# Mutating a nanobody against cyclin-dependent kinase 2-interacting protein

The target is cyclin-dependent kinase 2-interacting protein from Chrysomelidae.

Target sequence: MQNKTGTPSKFQPLQLPQSPVASSPNKNLTGSPRVVRDIAADLYNTIQSWNSFYINGAQIVKQIAILKADNMDVYSTELEEYTNALYTCVQGLKQCEEKLQLCKHQLCALQKVGRKLEPLFISLNINEIVDLVDIIVNSYVEEFKVKEIVLENIAHAKNKDEVMFFAACWTLQPNITDQINLKVEALLVETGHKKAS

Starting nanobody, numbered sequentially along the chain: QVQLQESGGGSVQAGGSLKLSCAASGRLSSDTPLGWFRQAPGQDREFVATIFIAGPTLYADSVKGRFTISRDNAKNTGYLQMNSLKPEDTAVYYCAAADGSVLRRTGDVDYWGQGTQVTVSS

Here is the predicted structure of the unmutated complex.
């Protein structure tokens, strides 16, 4: 549902100059290439959804940090409201992580059936595409663990340094690096969803 | 430059329901929270509910379980479904938005609507 809100602000696929069908070297995309292309689209759309929850969670952890800096020891209904909203963000991120793992699993199943060493699209065979997706998905699996730790601990932070640490952990996304973003772009270029710049 | 236009206010008897709408126009960021505040006669504006773009929500304790906030991001429109209305819900309801932050306190608000009257008779 939230596909347009999931686009990373720092990563935006370049616009295709024209319809993908206009210059395709393979006029008849059927079977495994079509399924792999569709799975790549699902993966990207899931990353867009992840980014929407990530952005909302970043807004929330900032407000938790501000609130706790003003009054570290007092329970407030406002803190409970923020914590509940952050929990919803983490549940959304969990669903995204599960969908990413499903994309990986689907590609692995196609890998076992096809076992071709020839490029499936431009330059990568099915094995290389699976390896690329595996790296991407594992980075999101590890980042989800960071998000869980932040949710579990940020409201209970004992001092300003701790609350700022948890807010930074959420915001910086230490496992979703520029290298991972480039690998996502490479997958989209390979599968025809984005034209090479 | 952002304009917020509320609709759906009116009069109902206690126990009734109303649905408010807030249509946003202008250069409102797609990441901007939308929300509702209300002001009863002689009172300060108080927080009612907020919804973030991805769907997470905040509710004031006084409305939790009775009010449901939602949004249609394609239409840039927020909604507040108000059920089991009580006379103390009588107020002018204001749509609100906040660029890039949580929308919980009146100080968070960057854009206000003009308000719509909700009256709940006993």
């Amino acid at each position: 549902m939230q596909n347009k809100t999931g686009t990373p602000s720092k990563f935006q696929p370049l616009q295709l100059p024209q319809s993908p069908v206009a210059s395709s070297p393979n006029k008849n995309l059927t079977g495994s290439p079509r399924v792999v292309r569709d799975i790549a689209a699902d993966l990207y759309n899931t990353i867009q959804s992840w980014n929407s929850f990530y952005i909302n969670g970043a807004q929330i952890v900032k407000q938790i940090a501000i609130l706790k800096a003003d009054n570290m020891d007092v329970y407030s209904t406002e803190l409970e409201e923020y914590t509940n909203a952050l929990y919803t963000c983490v549940q959304g991120l969990k669903q995204c992580e599960e969908k990413l793992q499903l994309c990986k699993h689907q590609l692995c199943a196609l890998q076992k059936v096809g076992r071709k060493l020839e490029p499936l699209f431009i330059s990568l065979n099915i094995n290389e595409i699976v390896d690329l997706v595996d790296i991407i998905v594992n980075s999101y699996v590890e980042e989800f663990k960071v998000k869980e730790i932040v949710l579990e601990n940020i409201a209970h932070a004992k001092n300003k340094d701790e609350v700022m640490f948890f807010a930074a952990c959420w915001t910086l996304q230490p496992n979703i690096t520029d290298q991972i973003n480039l690998k996502v772009e490479a997958l989209l270029v390979e599968t025809g969803h984005k034209k090479a710049s | 430059q952002v304009q917020l236009q509320e609709s759906g206010g009116g009069s109902v008897q206690a126990g009734g329901s109303l649905k408010l709408s807030c249509a946003a126009s202008g250069r409102l960021s797609s990441d901007t929270p939308l929300g509702w505040f209300r002001q009863a006669p002689g009172q300060d504006r108080e927080f009612v509910a907020t919804i973030f773009i991805a769907g997470p929500t905040l509710y004031a304790d006084s409305v939790k379980g009775r009010f449901t906030i939602s949004r249609d991001n394609a239409k840039n429109t927020g909604y507040l479904q108000m059920n089991s209305l009580k006379p103390e819900d009588t107020a002018v309801y204001y749509c609100a938005a906040a660029d890039g932050s949580v929308l919980r306190r009146t100080g968070d608000v960057d854009y206000w609507g003009q308000g719509t009257q909700v009256t709940v008779s006993s």

All structures and outcomes here are computed predictions, not laboratory measurements.

## Step 1: G55->Y + L58->F

In the binder's CDR2, G55 grazes target N56, while L58 rests against target E81 and Y82. With both mutations, the modelled interface deteriorates sharply, and no reliable pose emerges. Two added aromatic rings may crowd the loop, though neither can be blamed individually. The starting design remains the incumbent, the best so far.

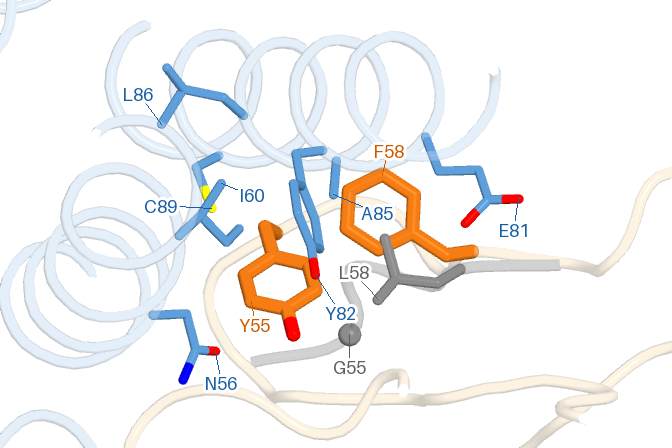
G55->Y + L58->F laid onto the earlier pose near target N56, E81 and Y82, with old side chains gray, new ones orange and target residues blue. These views use one predicted model apiece and draw its polar contacts as dashes; the discussion ignores those that don't recur across predictions.

## Step 2: F52->Y

Binder F52, in CDR2, lies against N56, Q59 and I60 of the target. Predicted binding is much weaker with tyrosine, so phenylalanine stays. The variant cannot be placed with confidence. Since only a hydroxyl is added, the site probably lacks room or a partner for that polar group.

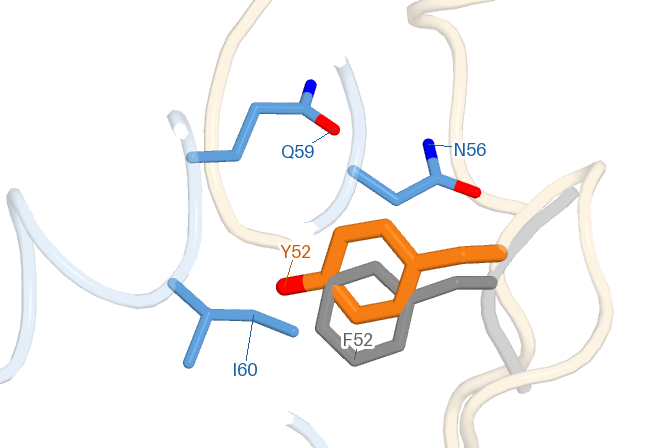
F52->Y beside target N56, Q59 and I60.

## Step 3: D99->T

D99, in the binder's CDR3, has no lasting contact with the target. The modelled interface improves, and the threonine variant becomes the incumbent. T99 makes no steady contact either, but the pose shifts: binder S30 meets target I55, and the backbones of binder I53 and S101 hydrogen-bond to target N56 and Q59, respectively. The benefit seems indirect, perhaps through loop shape or the loss of a negative charge.

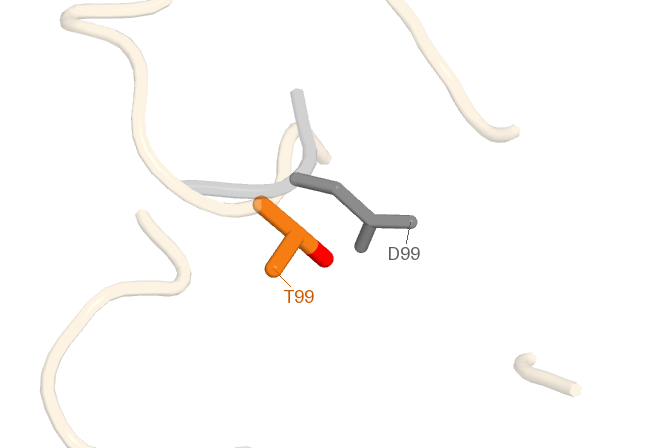
D99->T, with no target residue close enough to draw.

## Step 4: A54->Y

Binder A54, in CDR2, nestles against target S52 and F53 and hydrogen-bonds through its backbone to target N56. Predicted affinity falls steeply, and the mutation is dropped. No dependable pose is found, which suggests that a space suited to a methyl group cannot take a ring.

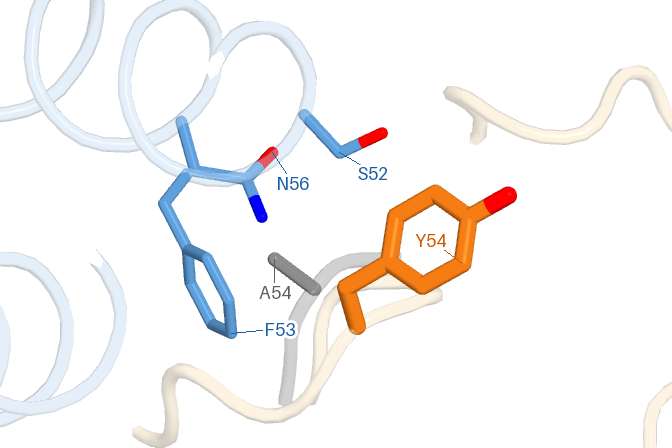
A54->Y among target S52, F53 and N56.

## Step 5: D31->N + F52->P

The backbone of binder D31, in CDR1, bonds to target Q59, and binder F52 covers target N56, Q59 and I60. This pair is predicted to be very harmful and is discarded. It yields no credible pose. Proline removes the aromatic surface and constrains the backbone, but the lost charge at position 31 could also matter.

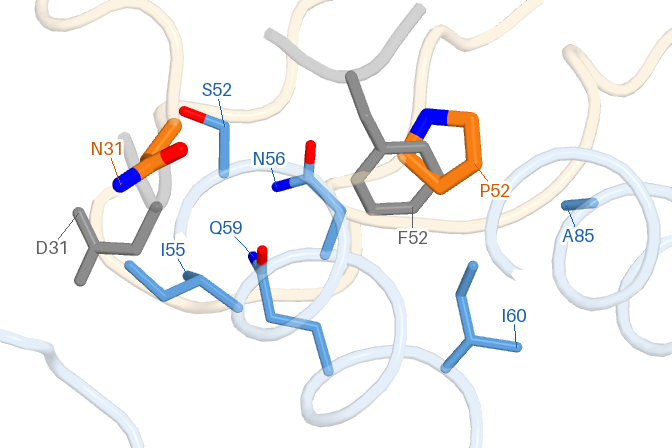
D31->N + F52->P laid onto the earlier pose near target N56, Q59 and I60.

## Step 6: S30->D

In CDR1, binder S30 touches target I55 and makes a backbone hydrogen bond to target N56. The modelled interaction gets stronger with aspartate, giving a new incumbent. D30 keeps the hydrogen bond but loses the packing against I55, so the contacts do not explain the gain.

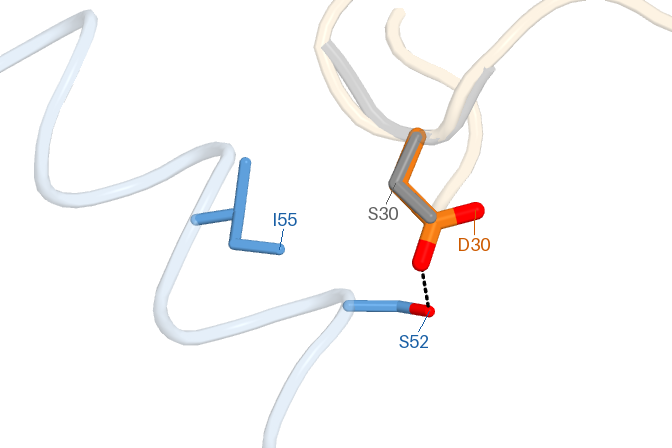
S30->D next to target S52 and I55.

## Step 7: Y59->W

Binder Y59, in CDR2, only brushes target E81. Tryptophan is predicted to be harmless but no better, and the incumbent stands. W59 is equally peripheral, which probably explains the tolerance. Elsewhere, binder D30 gains contact with target I55, while binder V102 loses contact with target Q59.

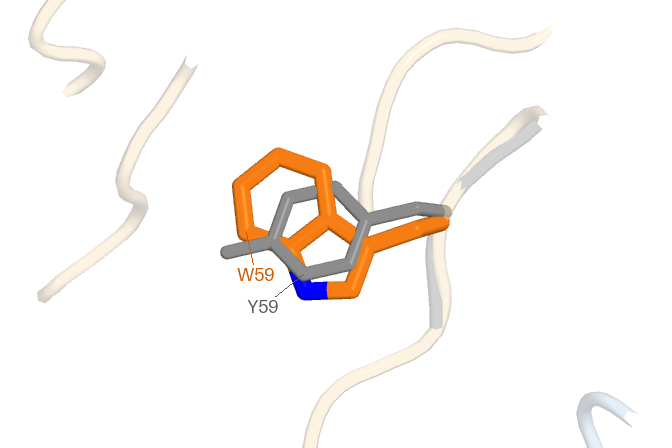
Y59->W, with no target residue near enough to show.

## Step 8: V102->L + R105->S

Within CDR3, binder V102 sits against target Q59, Q63 and Y82, and binder R105 forms a salt bridge with target E78. Predicted binding is far weaker, and neither mutation is kept. The pose becomes uncertain. Serine cannot supply the salt bridge and leucine may overfill the valine's site, but their effects cannot be separated.

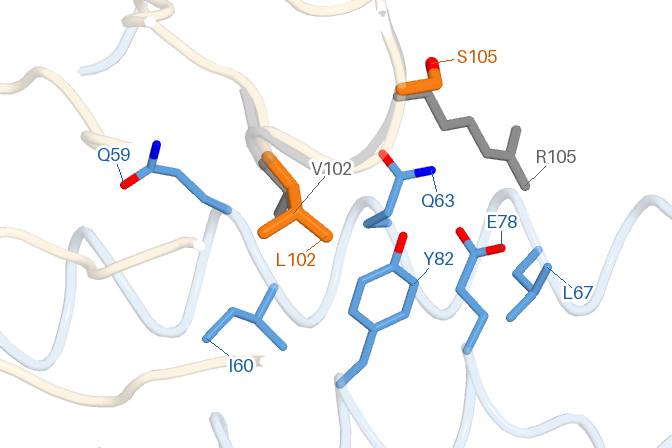
V102->L + R105->S laid onto the earlier pose near target Q59, Q63, E78 and Y82.

## Step 9: D30->F + R104->E

Binder D30 bonds through its backbone to target N56. Binder R104, in CDR3, lies along target E78 and Y82 and pairs with the charge of target E81. The modelled interface deteriorates badly, leaving the incumbent in place. No convincing pose remains. A glutamate facing two target glutamates is plausibly repelled, although the phenylalanine may contribute too.

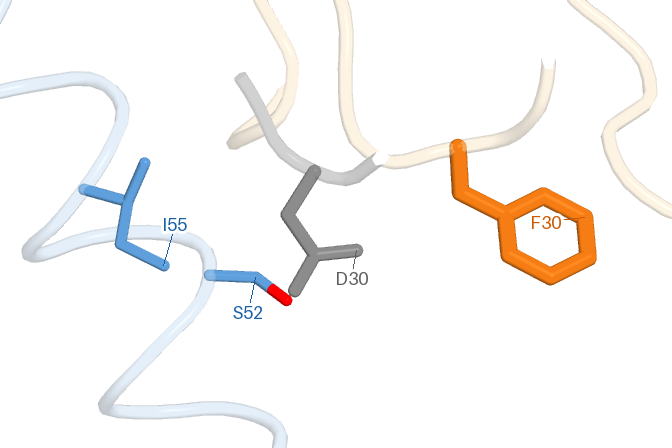
D30->F laid onto the earlier pose beside target S52 and I55.

## Step 10: I53->W + T99->R

In the incumbent, I53 of CDR2 makes only slight contact with target N56, and T99 has no stable target partner. Predicted affinity rises, and both mutations are carried forward. W53 makes a backbone hydrogen bond to target N56, and binder D30 now packs against target S52 and I55. R99 still has no steady contact. The pair may seat CDR1 and CDR2 better on the helix, but neither mutation is tested alone.

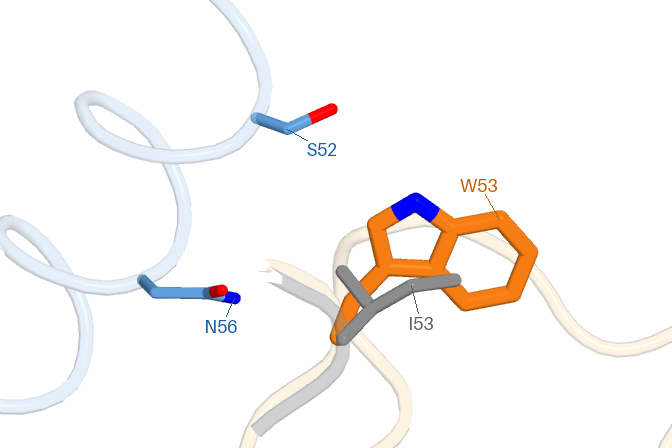
I53->W near target S52 and N56.

## Step 11: D31->H

Binder D31 still makes its backbone hydrogen bond to target Q59. With histidine, the modelled interaction gets much weaker, so aspartate is retained. The variant has no trustworthy pose. Although the bond uses the backbone, the short acidic side chain may help hold the loop in position.

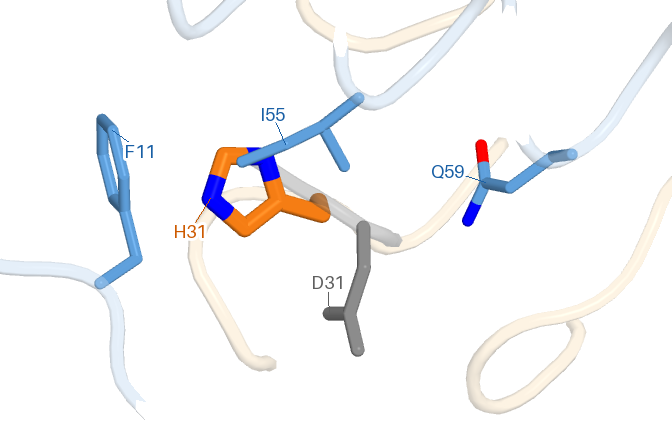
D31->H near target F11, I55 and Q59.

## Step 12: A54->Y

This mutation recurs on the present incumbent, where A54 still contacts target S52, F53 and N56. It is again predicted to be very harmful and is set aside. This time a shifted pose forms, with Y54 against target F53, N56, T88 and C89 and hydrogen-bonded to the backbone of target A85. Binder K64 gains a salt bridge to target E81, among other new contacts. However, binder D31 and F52 both lose target Q59, and binder D30 leaves target I55. The ring apparently fits only by displacing more valuable interactions.

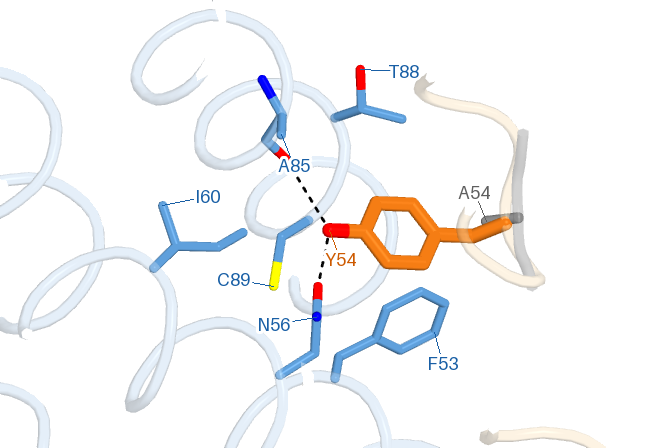
A54->Y, with the old binder laid onto the new pose, near target F53, N56, A85, T88 and C89.

## Step 13: D31->E

This mutation lengthens the side chain of binder D31, the backbone partner of target Q59, while preserving its charge. Predicted affinity falls sharply, and the incumbent is unchanged. In a shifted pose, E31 merely skims target N175. Binder D30, S101 and V102 also lose contacts with target S52, Q59 and I60, respectively. As histidine fares poorly too, aspartate's size and shape seem to matter, beyond charge alone.

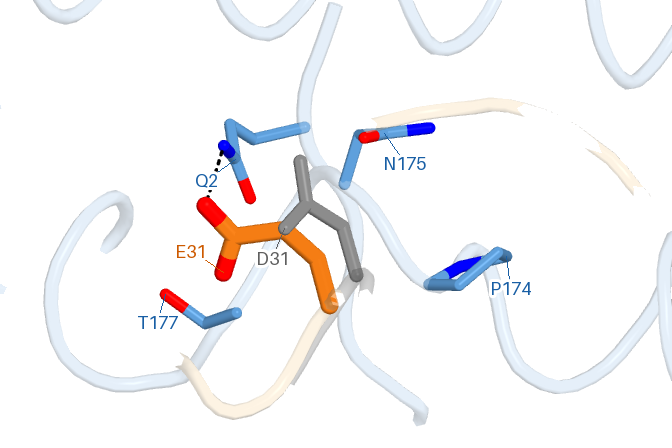
D31->E, with the old binder laid onto the new pose, near target P174, N175 and T177.

## Step 14: A54->I

A branched hydrocarbon replaces binder A54, which touches target S52 and F53 and bonds to target N56. The modelled interface deteriorates greatly, so alanine stays. I54 packs against all three residues but lacks the backbone hydrogen bond. Binder K64 and R104 gain contacts, while binder D30, P56 and S101 lose theirs with target I55, C89 and Q59, respectively. As with tyrosine, extra bulk seems to unseat the surrounding residues.

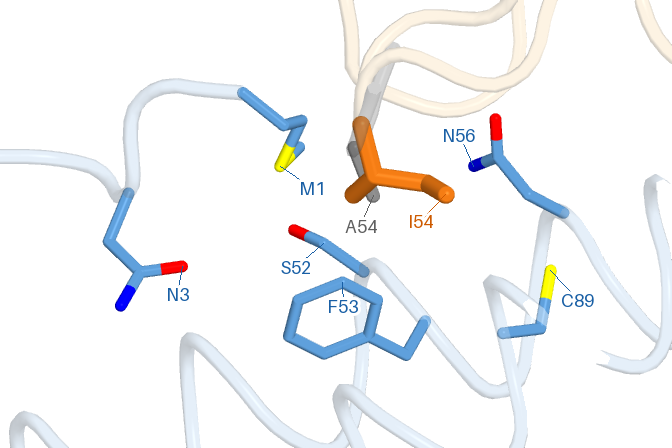
A54->I among target S52, F53, N56 and C89.

## Step 15: D30->E

Binder D30 now hydrogen-bonds to target S52, packs against target S52 and I55, and keeps its backbone bond to target N56. Predicted binding is essentially unchanged, and the mutation is not adopted. E30 reproduces all these contacts, and binder R104 adds one with target E78. Unlike its neighbour, position 30 appears to have room for a longer acid.

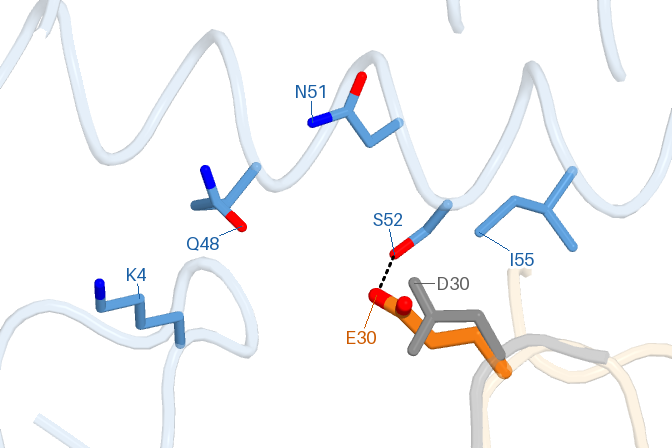
D30->E near target N51, S52 and I55.

## Step 16: G55->I + R104->Y

Binder G55 lies just within reach of target N56, while binder R104 bridges to target E81 and leans on target Y82. The modelled interaction gets far weaker, and the pair is rejected. No pose is well supported. Tyrosine forfeits the salt bridge, and isoleucine may strain a turn that favors glycine; either could be responsible.

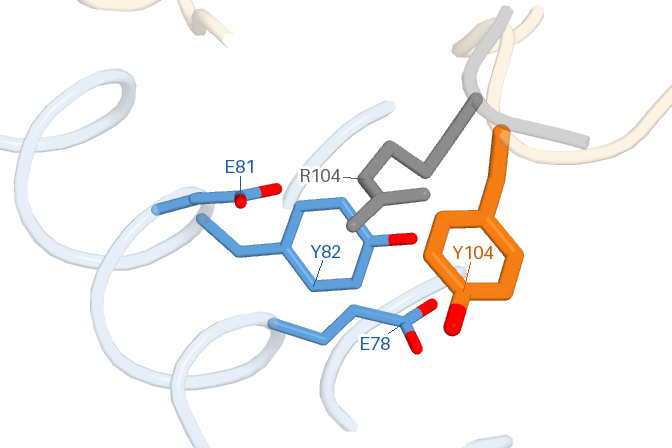
R104->Y laid onto the earlier pose beside target E78, E81 and Y82.

## Step 17: A54->K

A long, charged side chain replaces binder A54 in its site against target S52, F53 and N56. Predicted binding is much weaker, and the incumbent holds. The model finds no reliable placement. Aromatic, branched and basic replacements all do badly here, so size is the likeliest common cause.

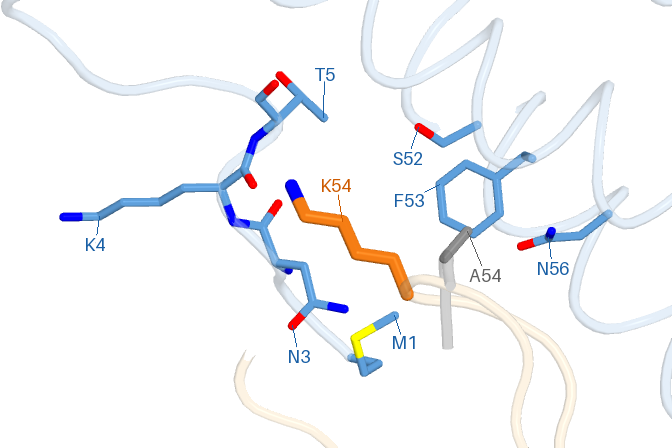
A54->K laid onto the earlier pose near target S52, F53 and N56.

## The best design and what the target favors

The best design comes from step 10 and carries S30->D + I53->W + D99->R, the last by way of threonine. Its predicted binding is much stronger than that of the starting nanobody, and its interface is modelled with confidence.

Final sequence: QVQLQESGGGSVQAGGSLKLSCAASGRLSDDTPLGWFRQAPGQDREFVATIFWAGPTLYADSVKGRFTISRDNAKNTGYLQMNSLKPEDTAVYYCAAARGSVLRRTGDVDYWGQGTQVTVSS

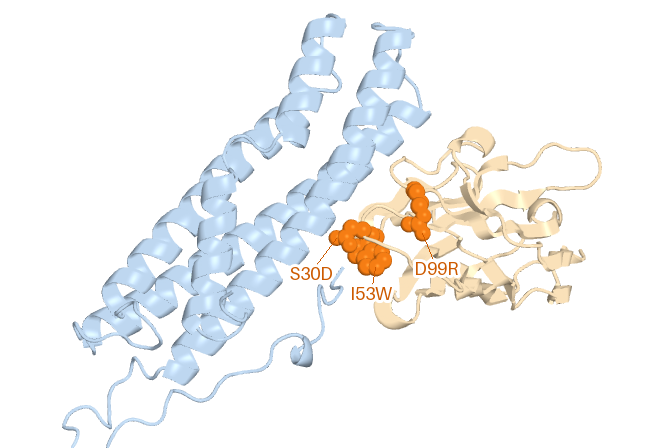
The final complex, with the target pale blue, the binder pale orange and side chains that differ from the start as orange spheres.

The predictions favor a binder that fits closely along the target helix from S52 to Q63. The backbones of binder D30, W53 and A54 bond to target N56, and those of D31 and S101 to target Q59. Within the binder, position 54 needs a small side chain, 52 prefers phenylalanine to tyrosine, and 31 prefers aspartate to histidine or glutamate. Position 30 accepts either acid. Tryptophan at 53 and arginine at 99 are favored as a pair, and 99 does better with threonine than aspartate despite making no steady contact.

On the adjacent target helix, binder P56 covers A85, T88 and C89, while binder L58 and V102 supply nonpolar packing against Y82. Binder R104 and R105 provide positive charges for target E81 and E78. The case for keeping these arginines, along with G55, L58 and V102, is less certain because they are mutated only in pairs.

Above all, the predictions argue against added bulk at binder position 54, even small changes to F52 or D31, and combinations that remove the arginines facing the target's glutamates.